# Redesigning a nanobody against the helical face of RaiA, edit by edit

The target is the ribosome-associated translation inhibitor RaiA from Flavobacteriaceae, a bacterial protein that binds ribosomes and damps translation; the chain used here may be one domain of it.

Target sequence: MEAIFEFVQLDKSENLESFTQKKLNKLENKYNWIVRANVFFKRDENQKPDGYICEIKLSVPGPEIFAQSNENSFEAAIAQTVSDLERQCSKRKAKMTSH

The binder is a nanobody (VHH) of 125 residues, and the first incumbent is the starting design.

Starting binder sequence: QVQLVESGGGSVQAGGSLRLSCAASGNIFLVLNYGWFRQGPGKEREGVASISEFDDSTYYTDSVKGRFTISQDNAKNTIYLQMNSLKPEDTAMYFCAGSTRFDITGVPVSDFRYWGRGTQVTVSS

Folding the sequences together gives this model.
């Protein structure tokens, strides 16, 4: 799927983009109606050792699906955020298929 | 909330090969590392191999290096352990495991949260 990345006041990381893209592609394989993802990385230095924030907005049929996580690494934040998105996609899919 | 199911165990003569499979399901997006562990009779469970979901890097315990290969098929959510040149001392219950920790080193049992039920491997002389 198409993913658009923004690193808010952070240096761009190809490794984080590749990892996130891999997770999002797995998600799209399960929910093929996802149109696009907007991914935001933020760092809040006041929350150490946490404050590694990942936010993802999915463009989908119906209302936008959104998740955010704050963890002690960006990799953990990505994993948790995509896990939350999957849970929401599962609920959305159940509504779409029950009729 | 992650289910791991091993298969491919069995009996083989020394020098033979087996391939173990681990099917992962449930909330697999949380998993950052998969590992294979083994436990022989009367022994503590030990790490055998691991693979990172971040960059596919691998680790092997010294006793299996060059003989065992961990790999994964992301499309099938399946982790494999190819075991070649098997020895009687490889006889054990083999477990697939998953970790939600990014910063693991090696294959320490304490860093893995999700566990399969195991598959028996028996290597006869």
């Amino acid at each position: 799927m198409e993913a658009i990345f923004e690193f808010v006041q952070l240096d761009k990381s190809e490794n984080l983009e590749s990892f996130t893209q891999k997770k999002l592609n797995k998600l799209e394989n399960k929910y093929n109606w996802i149109v696009r993802a907007n991914v935001f990385f933020k760092r809040d230095e006041n929350q150490k050792p946490d404050g590694y924030i990942c936010e993802i907005k999915l463009s989908v049929p119906g209302p936008e699906i959104f998740a955010q996580s704050n963890e002690n690494s960006f990799e953990a934040a990505i994993a948790q955020t995509v896990s939350d998105l999957e849970r929401q996609c599962s609920k959305r899919k159940a509504k779409m298929t029950s009729h | 909330q992650v289910q791991l199911v091993e298969s491919g165990g069995g009996s083989v003569q020394a020098g033979g090969s087996l391939r173990l499979s681990c099917a992962a399901s449930g909330n697999i997006f949380l998993v950052l590392n998969y590992g294979w562990f083994r436990q022989g009779p009367g022994k503590e469970r030990e790490g055998v191999a691991s693979i990172s979901e971040f960059d596919d890097s691998t680790y092997y315990t010294d006793s299996v290096k060059g003989r065992f290969t961990i790999s994964q098929d992301n499309a099938k959510n399946t982790i494999y352990l190819q075991m070649n040149s098997l020895k009687p001392e490889d006889t054990a219950m083999y477990f697939c495991a998953g970790s939600t920790r990014f910063d693991i080193t090696g294959v320490p049992v304490s860093d893995f949260r999700y566990w399969g039920r195991g598959t028996q491997v028996t290597v006869s002389s």

Numbering is sequential along each chain, not an antibody scheme. Both the structures and the affinity changes below were computed by a model that judges predicted interfaces; nothing was measured.

The site lies mostly on two helical stretches of the target. One offers F19, K22, K23, K26, L27 and K30, the other E75, A76, A79, V82, S83, E86 and R87, with S73 in a nearby loop. It is therefore a greasy strip bordered by positive lysines and a few acidic residues.

In the starting model, CDR1 covered much of this face. Binder N27 hydrogen bonded to target S83, F29 lay against K26, L27, V82, S83 and E86, and L32 sat on F19 and A79. In CDR2, the backbone of E53 hydrogen bonded to K22, F54 packed against N15, F19 and E75, and D56 formed a salt bridge with K22. F102 in CDR3 touched E75.

## N27->H / F29->I / E53->I

This variant changed two CDR1 residues and one in CDR2. Predicted affinity decreased sharply, and the incumbent stayed. Before the edits, N27 bonded to target S83, F29 filled a broad patch around L27 and V82, and E53 sat beside K22. The model could not place the variant reliably, so its new contacts are unknown. One plausible factor is that isoleucine at 53 removed a negative charge near lysines, but the three edits cannot be separated.

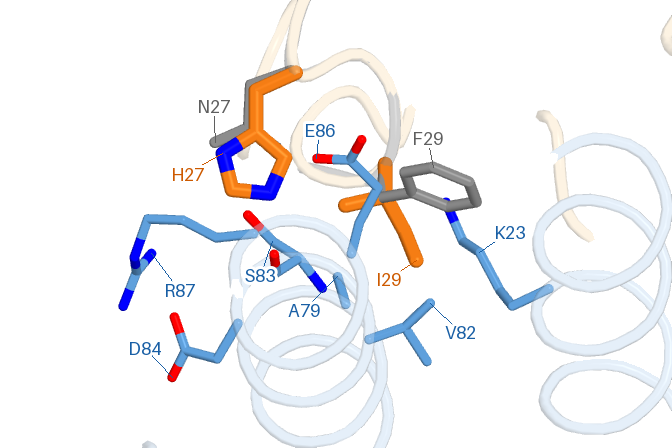
Close-up of N27->H and F29->I laid onto the earlier design's pose, with old side chains gray, new ones orange and target residues, including K23, S83 and E86, blue. Only one of the repeated predictions is pictured each time, with dashes for its possible hydrogen bonds; the discussion ignores those that don't recur across predictions.

## L30->G / L32->Q / F54->G

Here two CDR1 leucines and a CDR2 phenylalanine were replaced together. The combination was predicted to be very harmful, so the incumbent was kept. L30 had rested on target Q80 and S83, L32 on F19 and A79, and F54 on N15, F19 and E75. No dependable pose emerged for the variant. Losing greasy surface over F19 probably hurt, though the data don't say which edit mattered most.

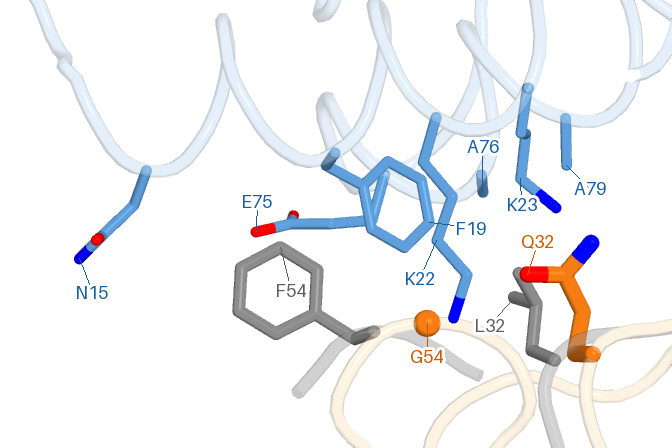
Close-up of L32->Q and F54->G, with target residues including F19, E75 and A79.

## F102->H

A single CDR3 edit swapped phenylalanine for histidine. Predicted affinity increased, and the variant became the incumbent. F102 had only packed against target E75; H102 kept that contact and added a hydrogen bond to S73. Histidine is still aromatic but can also hydrogen bond, which likely suits this polar edge of the site. Binder F54 also picked up a contact with L16.

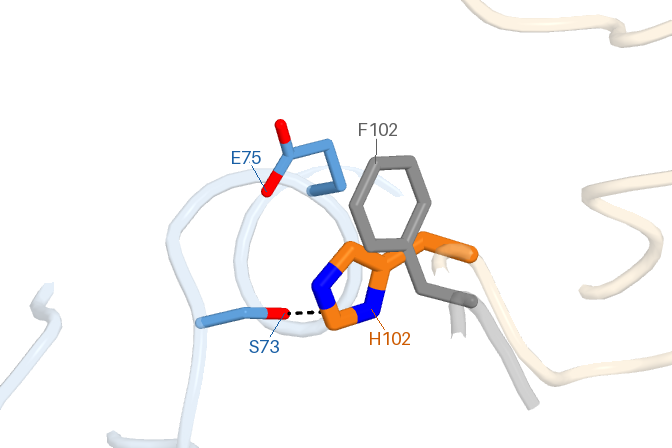
Close-up of F102->H beside target residues S73 and E75.

## L32->I

This edit exchanged one CDR1 residue for another of the same size and greasiness. It was predicted to be harmless, with affinity about the same, and the incumbent was retained. L32 had packed against target F19 and E75; I32 held both and also reached A79. The similar result probably reflects how alike the two side chains are.

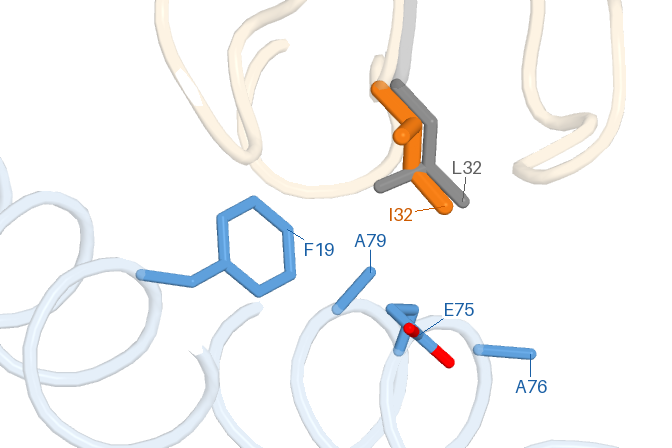
Close-up of L32->I near target residues F19, E75, A76 and A79.

## F29->H / L32->P / H102->K

Two CDR1 positions and the new CDR3 histidine changed at once. Predicted affinity dropped steeply, leaving the incumbent in place. F29 had covered target L27 and V82 among others, L32 had touched F19 and E75, and H102 had bonded to S73. The model gave no trustworthy arrangement for the replacements. A polar histidine is probably a poorer match than phenylalanine for the greasy part of the F29 patch, but the blame cannot be divided among the three.

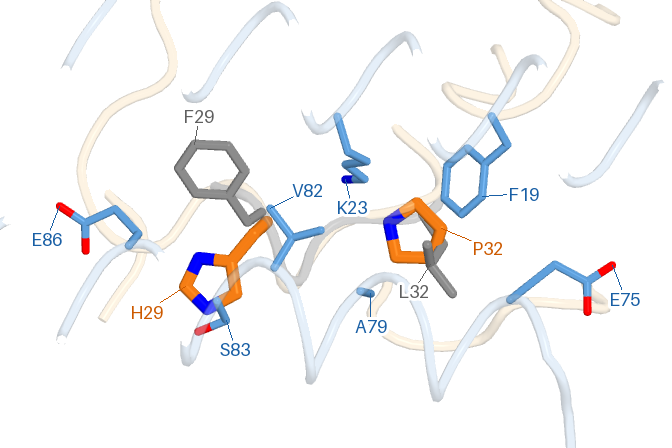
Close-up of F29->H and L32->P laid onto the earlier design's pose, with target residues including F19, K23 and V82.

## L30->W

One CDR1 leucine became a much bulkier tryptophan. The edit was predicted to be severely harmful, and the incumbent held. L30 had made modest contact with target Q80 and S83, whereas W30 came with no reliable pose. Since this was the only edit, the loss belongs to it; the likely reason is size, with too little room for such a large side chain.

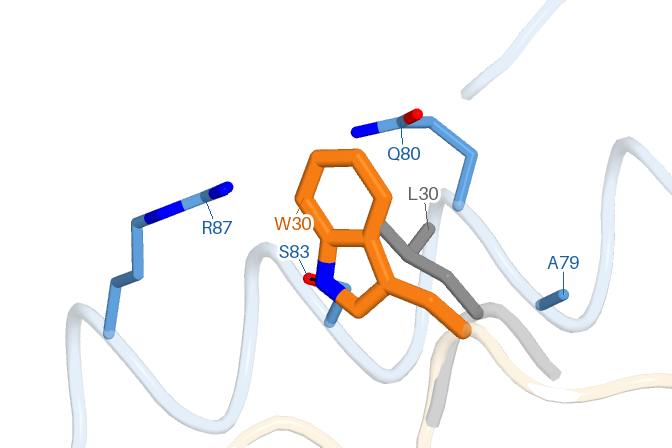
Close-up of L30->W near target residues A79, Q80, S83 and R87.

## E53->F

This variant put phenylalanine in place of a CDR2 glutamate. By itself, the edit brought a large predicted loss of affinity, so the incumbent remained. E53 had hydrogen bonded to target K22 through its backbone and formed a salt bridge with K26. The variant's placement was too uncertain to read contacts from. Phenylalanine has no charge to pair with the lysines, which probably explains much of the loss.

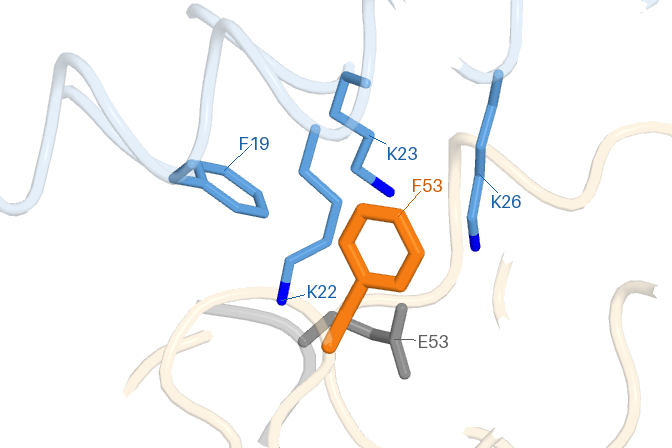
Close-up of E53->F laid onto the earlier design's pose, with target residues F19, K22, K23 and K26.

## F29->N

Asparagine replaced the CDR1 phenylalanine, with nothing else altered. Predicted affinity fell heavily, and the incumbent was unchanged. F29 had packed against target K26, L27, V82, S83 and E86, while its backbone hydrogen bonded to K23. No firm pose was found for N29. A small polar side chain likely cannot replace phenylalanine's broad greasy surface.

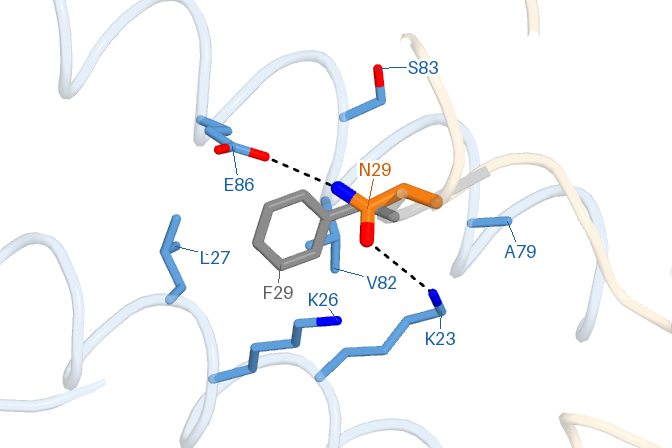
Close-up of F29->N, with target residues including K23, L27, V82 and E86.

## N27->H / E53->Y / F54->M

One CDR1 residue and two CDR2 neighbours were edited together. The set was predicted to be very harmful, and the incumbent stayed put. N27 had bonded to target S83, E53 had paired with K26, and F54 had packed against N15, L16, F19 and E75. None of the new side chains could be positioned with confidence. Tyrosine at 53 again left the lysines without a negative partner, a likely contributor, although the edits were not tested apart.

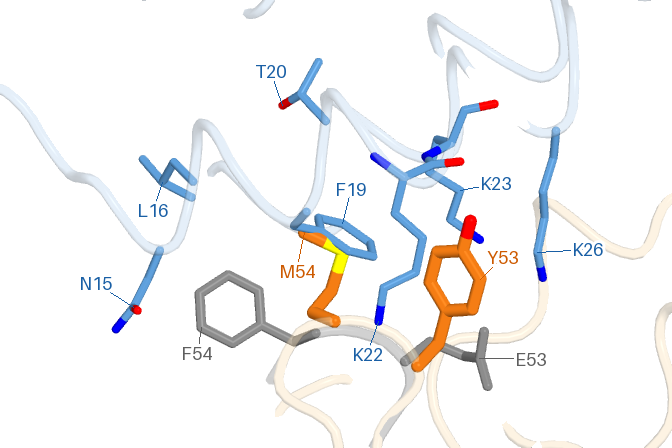
Close-up of E53->Y and F54->M laid onto the earlier design's pose, with target residues including F19, K22 and K26.

## I28->L

This was a conservative CDR1 edit, one greasy residue for another. Predicted affinity nevertheless decreased, though less severely than in the worst variants, and the incumbent was kept. I28 had made only slight contact with target K23, and L28 had no reliable pose. The contacts do not explain the loss.

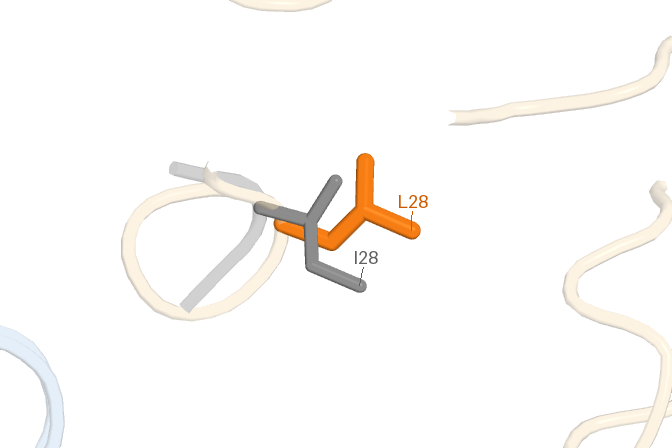
Close-up of I28->L, where no target residue is near enough to be drawn.

## L32->W / E53->F / F54->K

Three edits spanned CDR1 and CDR2. They were predicted to be strongly harmful as a group, and the incumbent survived. L32 and F54 had both packed against target F19 and E75, while E53 had paired with K26. The variant had no well-defined interface. Lysine at 54 put a positive charge near a lysine-rich face, which may have added to the harm already seen with E53->F alone.

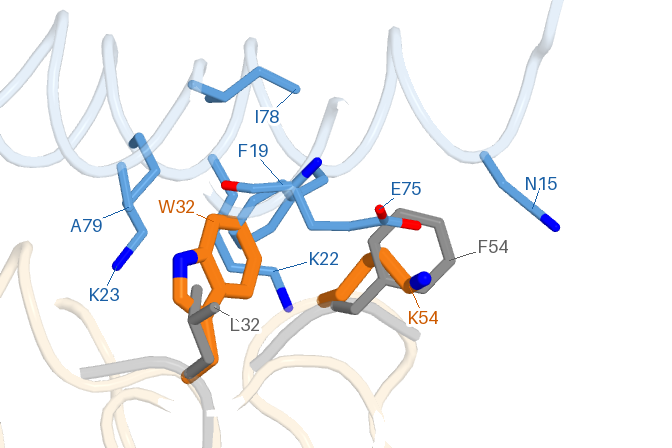
Close-up of L32->W and F54->K laid onto the earlier design's pose, with target residues including F19, K22, E75 and A79.

## F29->V / E53->Y / F54->V

Valine replaced two phenylalanines, and tyrosine replaced the CDR2 glutamate. Predicted affinity declined sharply, so the incumbent carried on. F29 had spread over target L27 and V82, E53 had paired with K26, and F54 had covered N15, L16, F19 and E75. The model did not settle on a pose. Valine is greasy but much smaller than phenylalanine, so lost surface at 29 is a reasonable suspect, but not an isolated one.

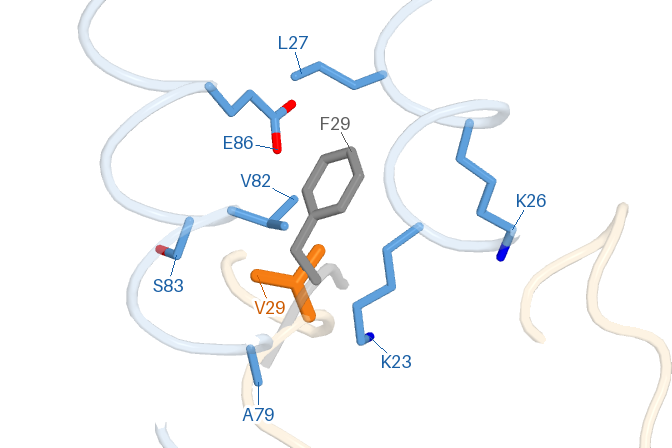
Close-up of F29->V, with target residues including K23, L27, V82 and S83.

## L30->G

This single edit removed the whole CDR1 leucine side chain. Predicted affinity increased greatly, and the variant became the incumbent. L30 had packed against target Q80 and S83; G30 only grazed A79 and S83. The gains appeared next door, where N27 now hydrogen bonded to the S83 backbone and to E86. Salt bridges from E53 to K26 and from D56 to K22 disappeared, as did N74's contact with K26. The smaller residue probably let N27 sit closer, which would also fit the failure of tryptophan here.

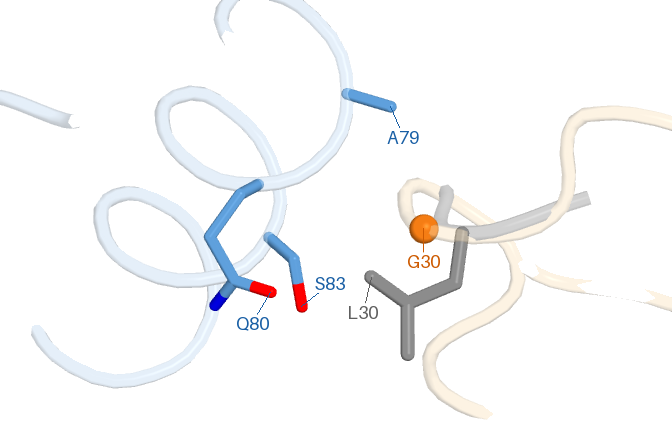
Close-up of L30->G beside target residues A79, Q80 and S83.

## V31->I / E53->D / F54->V

One CDR1 edit was combined with two in CDR2. Predicted affinity increased again, and this variant became the incumbent. V31 had barely met target K23, but the backbone of I31 hydrogen bonded to it. D53 kept the backbone bond to K22 and added salt bridges with K22 and K23. V54 held F19 and E75 while giving up N15 and L16, and H102 lost its contacts with N72. The retained negative charge at 53 is a likely help, but the three edits were never separated.

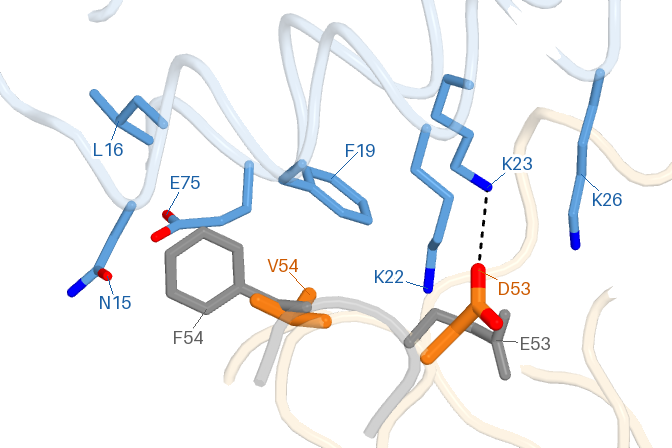
Close-up of E53->D and F54->V, with target residues including F19, K22, K23 and E75.

## F29->R

Arginine took the place of the CDR1 phenylalanine. Alone, it was predicted to be extremely harmful, and the incumbent stood. F29 had packed against target K26, L27, K30, V82, S83 and E86. R29 could not be placed reliably. A positive side chain near K23, K26 and K30 is probably unwelcome, even with E86 close by.

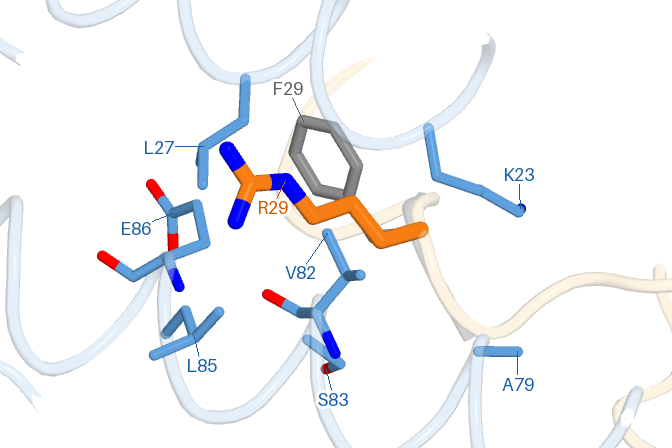
Close-up of F29->R laid onto the earlier design's pose, with target residues including K23, L27, V82 and E86.

## N27->P / G30->L / L32->N

Three CDR1 positions changed, one of them returning to its starting leucine. Predicted affinity collapsed, and the incumbent was not replaced. N27 had bonded to target S83 and E86, G30 had barely touched the helix, and L32 had packed against F19, E75, A76 and A79. No credible pose was available afterwards. Proline lacks the side-chain amide that N27 used for its bonds, a probable part of the loss, but the shares are unknown.

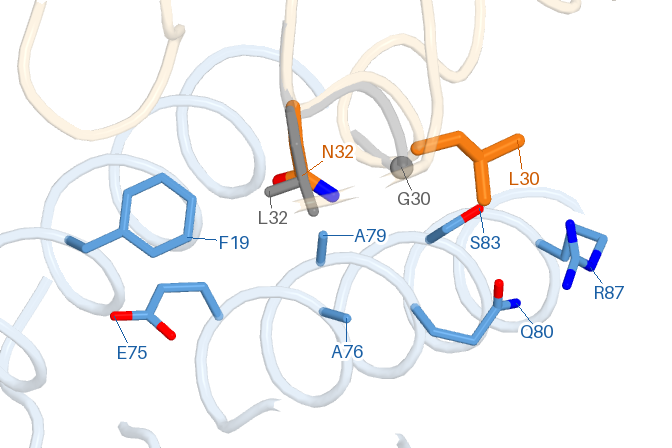
Close-up of G30->L and L32->N laid onto the earlier design's pose, with target residues including F19, A79 and S83.

## The overall best design

The best design was the V31->I / E53->D / F54->V variant, which also carried F102->H and L30->G. Its predicted affinity was far better than that of the starting design, and its modelled interface was confident.

Final binder sequence: QVQLVESGGGSVQAGGSLRLSCAASGNIFGILNYGWFRQGPGKEREGVASISDVDDSTYYTDSVKGRFTISQDNAKNTIYLQMNSLKPEDTAMYFCAGSTRHDITGVPVSDFRYWGRGTQVTVSS

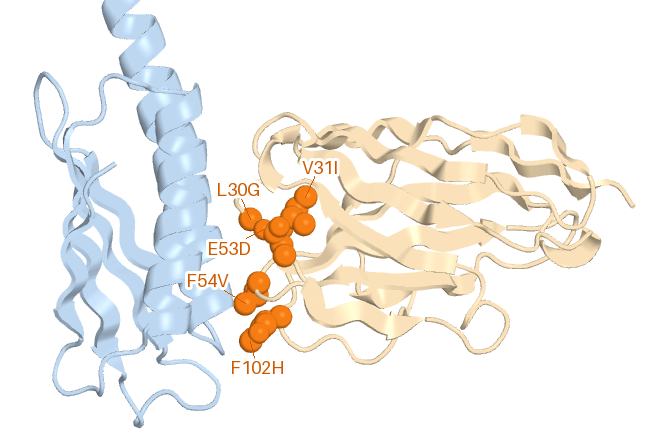
The whole final complex, with the target pale blue, the binder pale orange and the side chains that differ from the start shown as orange spheres.

## What this target wants from a binder

The predictions favor a large, greasy aromatic at position 29, lying over target L27 and V82. Asparagine and arginine each failed there alone; isoleucine, valine and histidine failed only in company, so the case against them is weaker. Position 32 wants a medium-sized greasy residue against F19 and A79: leucine and isoleucine scored alike, while glutamine, proline, tryptophan and asparagine appeared only in failed combinations.

Position 30 favors glycine and clearly disfavors tryptophan. Glycine also appeared in one failed combination, so it cannot rescue poor partners. Position 27 appears to want asparagine, which can bond to S83 and E86, although its replacements were never tested alone.

At position 53, keep a negative charge facing K22, K23 and K26. Phenylalanine failed there alone, and aspartate worked within a successful set. Position 54 can be valine over F19 and E75 in the right setting, but valine also sat in a failed set, so its own effect is unsettled. Histidine at 102 suits the S73 and E75 edge. Isoleucine at 31 is promising but unproven by itself, and I28 is best left alone, for reasons the contacts don't reveal.

Above all, the predictions advise against bulk at position 30, added positive charge at position 29 and loss of the negative charge at position 53.